# Designing a minibinder against an RNase H domain

This site poses a mixed chemical problem. A binder must cover hydrophobic side chains on helices, satisfy the backbone of a strand, and fit a loop where glycine and tyrosine sit among positive charges. The target is an RNase H type-1 domain-containing protein from Chloroflexota, and the binder has 65 residues.

Target sequence: MSVNKVIIHADGAARGNPGPAAIGATIKDEQGKLLAGISRHIGSTTNNQAEYRAVIAALEKAIGLGARHVEFRSDSELVVKQLNGRYRVKNAGLRLLYQQVVKLIGSLQGFTIAYVPRSRNTEADALANKALDRL

Starting binder: DLDRVFRRYFKEQGVPLHFYAINYEEVLRVYAEQLAAGRSEEEAKAAVRAFARRLKARLDRRPEV

Predicted starting complex, target first:
Amino acid sequence: MSVNKVIIHADGAARGNPGPAAIGATIKDEQGKLLAGISRHIGSTTNNQAEYRAVIAALEKAIGLGARHVEFRSDSELVVKQLNGRYRVKNAGLRLLYQQVVKLIGSLQGFTIAYVPRSRNTEADALANKALDRL
Amino acid sequence: DLDRVFRRYFKEQGVPLHFYAINYEEVLRVYAEQLAAGRSEEEAKAAVRAFARRLKARLDRRPEV
Repeated sequence: MSVNKVIIHADGAARGNPGPAAIGATIKDEQGKLLAGISRHIGSTTNNQAEYRAVIAALEKAIGLGARHVEFRSDSELVVKQLNGRYRVKNAGLRLLYQQVVKLIGSLQGFTIAYVPRSRNTEADALANKALDRL
Repeated sequence: DLDRVFRRYFKEQGVPLHFYAINYEEVLRVYAEQLAAGRSEEEAKAAVRAFARRLKARLDRRPEV
């Protein structure tokens, strides 16, 4: 039985900008049941690259679970505004990651992304830091 | 079906397709409001096409960040 709609919280963290980086994410159903977690370091990246890498990994996982609708939460205002179509992406390296994200979004029926402050993104932050602590 | 039609309108207006997913609920609302007003399905589809055109204009005005 595949899930149709998921709620995702994601975070990318780097120790340095650039520096050793990791991603964390939770993928939950509409009742708040955890369907999957992500906790993985991703090499050395900038903070913004880590944030986009977290979005990519979480979307790939959600699509693999059968999700057709995604409600995404991020504590990166830049990522939220770029994906909602308020900004074009200027940085060439970030644009490559952006293009991967928009391809994944285009395969969905529905997608929303909203900003949450870090204090309301603690599970994803903890998963990213868990991966960083293993370095 | 309607999903294929609406996606085609977005493509035809030059709106990148991920913006269809981002605007999915508004697309459905635009369509449903026309039907509730007594408009035909063809008129409701035309309203969605007009929405896609307006969205393209807004996206074309985005600043780089």

All structures and outcomes here are computed rather than measured, with each effect drawn from comparing predicted interfaces. Every candidate is made from the running best, initially the starting binder, and judged against it. Residues named below belong to the binder up to number 65 and to the target above that.

## The binder's tail and second helix

The R62→W change is predicted to hurt binding greatly. In the binder's C-terminal tail, R62 lies along the target loop of G85, R86, Y87 and R88, despite the like charge of R88 nearby. Tryptophan hydrogen-bonds to the G85 backbone but covers only G85 and R86, and binder L59 and V65 also lose contacts. A rigid ring may follow this loop less well than a long, flexible chain.

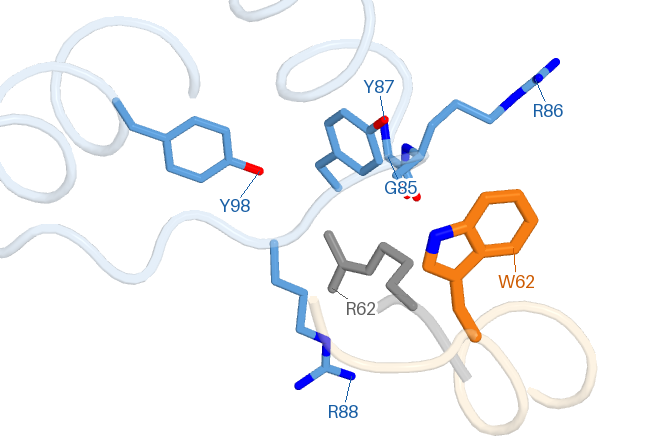
R62→W, with the old side chain in gray, the new one in orange, and target G85, R86, Y87, R88 and Y98 in blue. Each close-up shows one of several predicted models, with close polar atoms joined by dashes; some don't hold up in repeat predictions, and the text doesn't count them.

It seems that I22→K + R62→L, when placed in the running best, is very unfavorable to predicted binding. In the second helix, position 22 trades hydrophobic contact with target F111 for contact with N84 and a hydrogen bond to the L83 backbone. Leucine at 62 reaches only R86. Either mutation could be responsible.

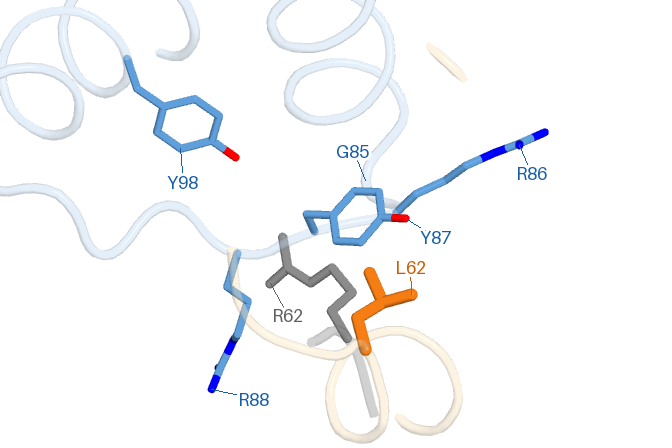
R62→L beside target G85, R86, Y87 and R88.

Modelled binding after H18→F is on par with that of the running best, so the mutation is not kept. This second-helix histidine rests against target V102 and I105 and hydrogen-bonds to Y98. Phenylalanine gives up the bond, keeps both hydrophobic neighbors and adds L83, plausibly an even exchange.

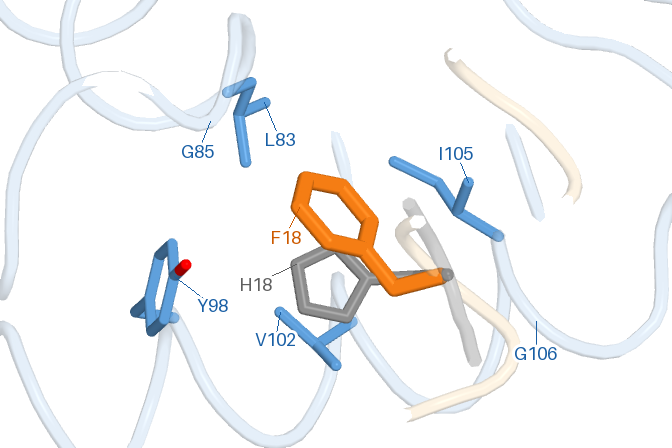
H18→F among target L83, Y98, V102 and I105.

Here F19→T is examined. Predicted binding to the target is diminished by it. The F19 ring, also on the second helix, covers target G85, whereas threonine finds no lasting partner. Binder L59 and R62 lose G85 too. Glycine leaves its backbone accessible, and a broad ring probably covers that surface better than a short polar group.

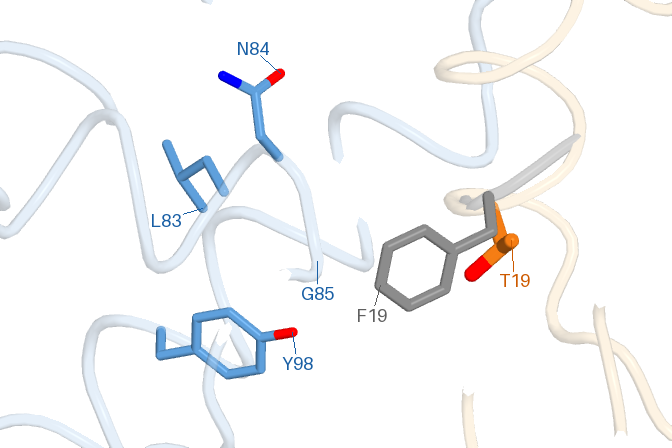
F19→T near target L83, N84, G85 and Y98.

## Along the target's basic loop

The R62→F change sharply weakens computed binding. Phenylalanine keeps target G85 and R86, and its backbone hydrogen-bonds to R88, but it no longer lies against Y87 or R88. Binder P63 also loses Y87. The resemblance to tryptophan suggests that this end of the loop matters.

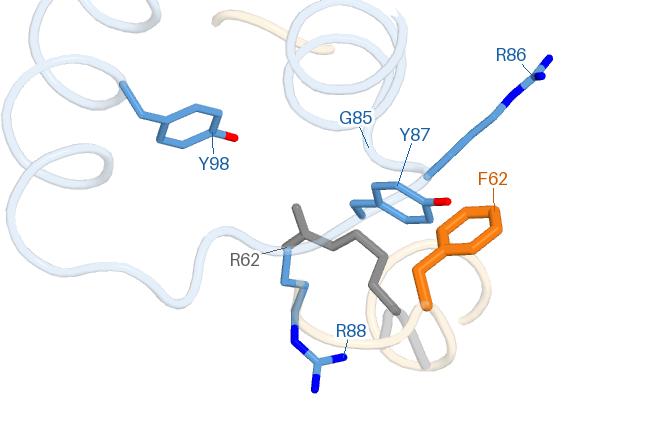
R62→F with the target loop from G85 to R88.

Placed in the running best, R62→E appears highly unfavorable to predicted binding. Glutamate removes the like-charge pairing with target R88 and forms a salt bridge with R86, which sounds attractive. However, it gives up packing against G85, Y87 and R88. Complementary charge apparently cannot repay the lost fit.

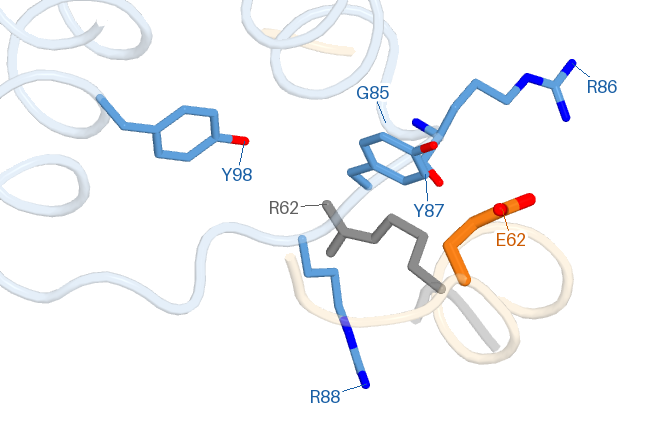
R62→E alongside target G85, R86, Y87 and R88.

Binding after D60→Y is expected to be far worse than that of the running best. In the third helix, D60 uses its backbone to hydrogen-bond to target R88. Tyrosine touches G85 and R88, and the backbone bond moves to G85, while binder L59 and R62 lose their G85 contacts. The bulky ring may shift how the binder sits on the loop.

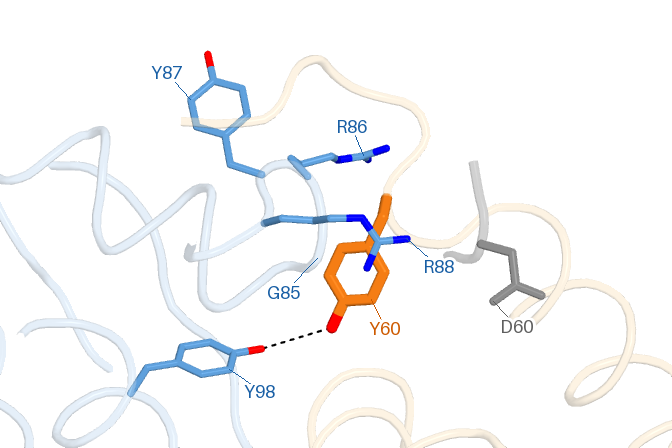
D60→Y near target G85 through R88, with the old binder laid onto the new pose.

## The first helix and the C-terminal contacts

The next candidate carries R7→M. Predicted binding is enhanced by it, and it becomes the running best. In the first helix, R7 donates a hydrogen bond to the backbone of target L108, while methionine has no persistent target contact. The bonds from binder H18 to Y98 and from V65 to Q82 also disappear. These contacts do not explain the gain.

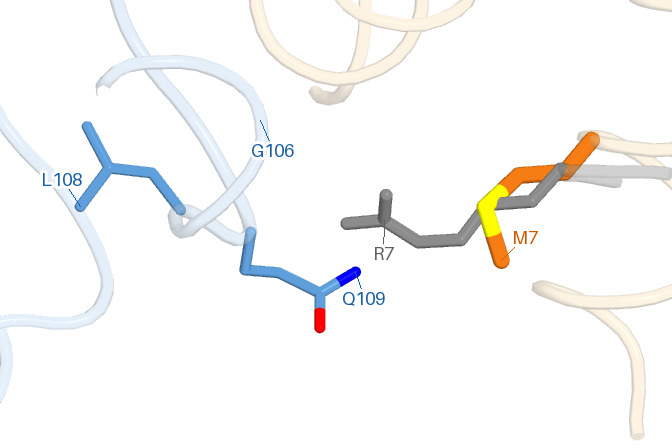
R7→M near target G106, L108 and Q109.

The L59→I + V65→A change hurts modelled binding. Third-helix L59 leans on target G85, but isoleucine only grazes R88. At the tail's tip, alanine keeps Y87 and gains backbone hydrogen bonds to Q82 and K90, yet loses valine's contact with L78. Lost packing may outweigh the new bonds, though the two mutations cannot be separated.

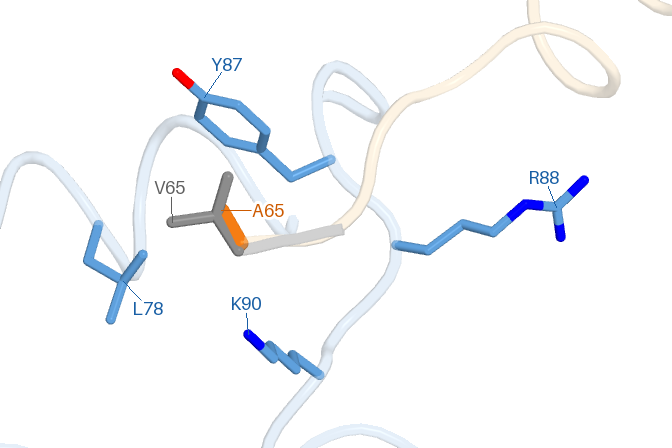
V65→A with target L78, Y87, R88 and K90.

It seems that R62→F, now placed alongside M7, is again very unfavorable to computed binding. Arginine spans target G85 through R88 in the running best. The candidate cannot be placed reliably on the target, so there are no new contacts to interpret.

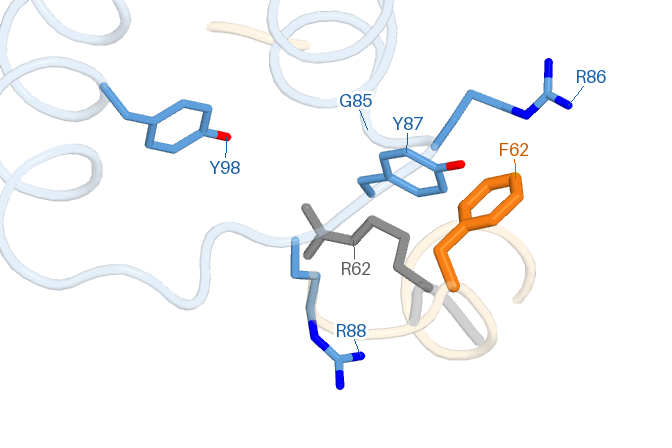
R62→F and target G85, R86, Y87, R88 and Y98.

## The hydrophobic patch and its borders

Predicted binding after I22→V + D60→E is better than that of the running best, and both mutations are carried forward. Binder I22 at this stage rests against target I105, whereas the smaller valine lightly brushes L83, N84, I105 and F111. Position 60 exchanges its backbone hydrogen bond to R88 for a glancing contact. This candidate alone cannot show which mutation helps.

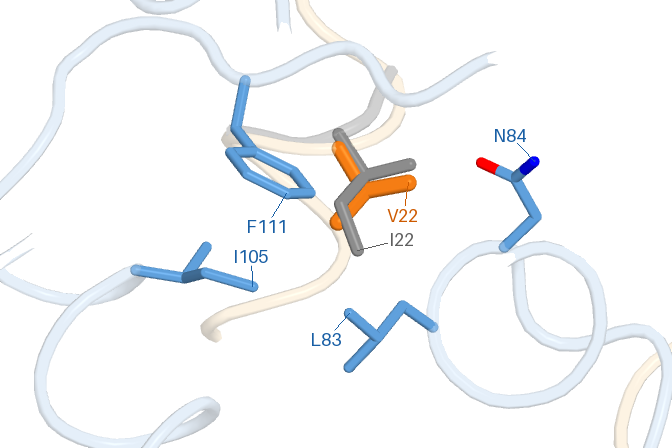
I22→V among target L83, N84, I105 and F111.

Here the reversal V22→I is examined, with E60 retained. Modelled binding is diminished, so valine stays. Isoleucine restores the firmer contact with target I105 in place of several light ones. This comparison isolates a benefit from valine, perhaps because its smaller size lets the helix settle more comfortably.

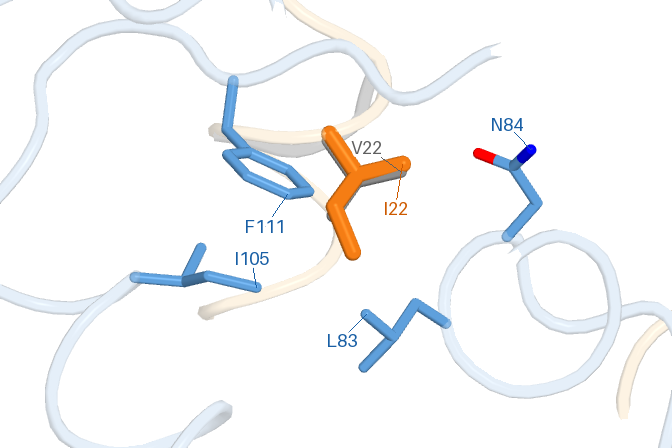
V22→I facing target L83, N84, I105 and F111.

The R62→Y change is predicted to hurt binding severely. Tyrosine contacts target G85 and R86 and makes hydrogen bonds to R86 and, through its backbone, R88. Like the other rings, it loses arginine's packing against Y87 and R88, which the added bonds apparently cannot replace.

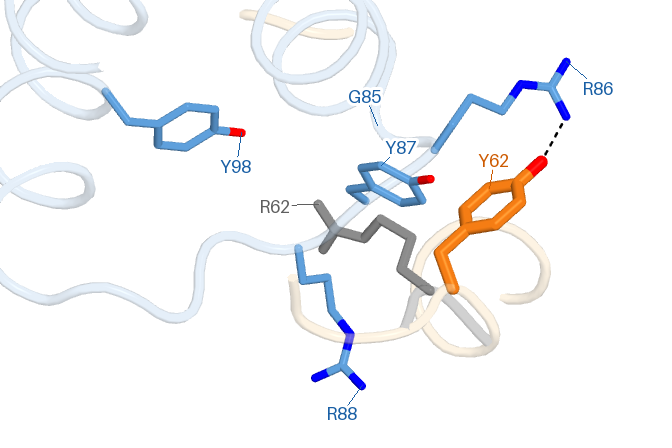
R62→Y beside the target loop from G85 to R88.

In the running best, A21→S seems inconsequential for predicted binding, and alanine stays. Both residues join the second helix to target F111 through a hydrogen bond between backbones. Serine also touches I105 and bonds to the backbones of I105 and L108. Those bonds may merely repay the cost of stripping water from its hydroxyl.

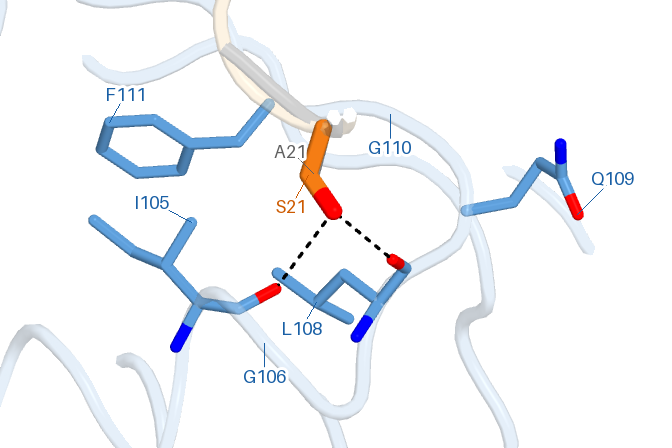
A21→S with target I105, L108 and F111.

Computed binding after R58→H + L59→V is far worse than that of the running best. Third-helix R58 lies against target R86, despite their like charges, and hydrogen-bonds to the N84 backbone. Histidine instead bonds to the G85 backbone, while valine at 59 leaves G85 and only skims R88. Shorter reach at either position could explain the loss.

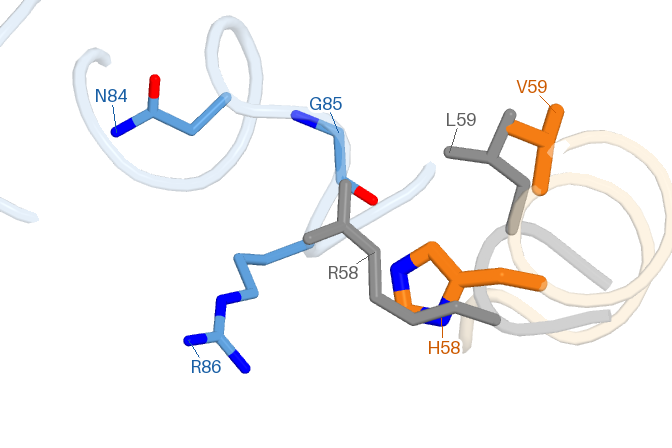
R58→H + L59→V near target N84, G85 and R86.

Here H18→M + E64→A is examined. Predicted binding is essentially unaffected, and the pair is not kept. Methionine adds target L83 and Y98 to histidine's contacts with V102 and I105. In the tail, alanine touches R88 as glutamate does. Both positions look tolerant, although opposing effects could be cancelling.

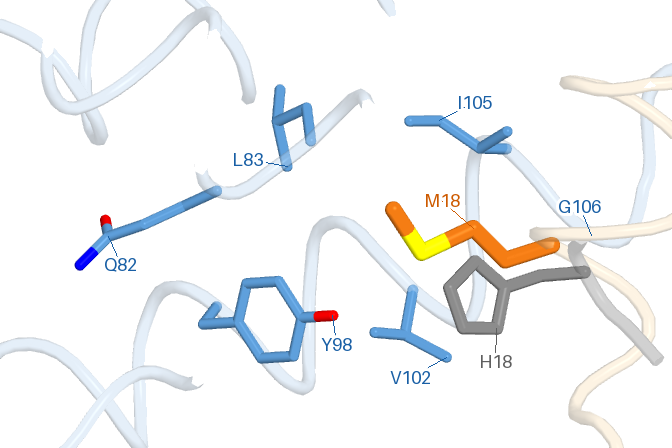
H18→M among target L83, Y98, V102 and I105.

## The whole interface

The best design overall carries R7→M + I22→V + D60→E. It is predicted to bind better than the starting binder, and its interface is modelled with confidence.

Final binder: DLDRVFMRYFKEQGVPLHFYAVNYEEVLRVYAEQLAAGRSEEEAKAAVRAFARRLKARLERRPEV

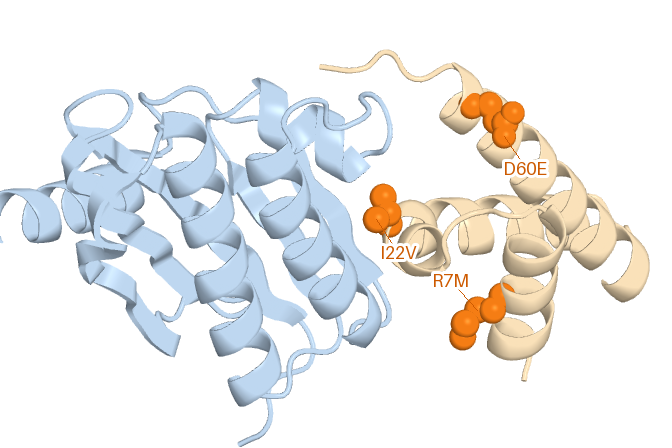
The final complex, with the target in pale blue, the binder in pale orange, and the side chains changed by R7→M + I22→V + D60→E as orange spheres.

The predictions favor a binder that follows the target's G85 to R88 loop closely. The clearest preference is for long, flexible arginine at binder position 62. Around it, aromatic F19 covers G85, while P63 and V65 lie against Y87 and pair their backbones with that of R88. R58, L59 and V65 are worth retaining, though each is changed only in a double mutant.

On the second helix, the predictions favor compact valine over isoleucine at 22. They accept alanine or serine at 21, whose backbone bonds to target F111, and histidine, phenylalanine or probably methionine at 18, against V102 and I105. Binder D3 and Y24 contact the region around target Q109, but their preferences are untested. Methionine is favored over arginine at 7 for no evident structural reason, and E60 has no demonstrated benefit of its own.

The predictions argue against aromatic rings or glutamate at 62, tyrosine at 60 and threonine at 19. On this target, they favor preserving close fit along the loop over trading it for an extra hydrogen bond or salt bridge.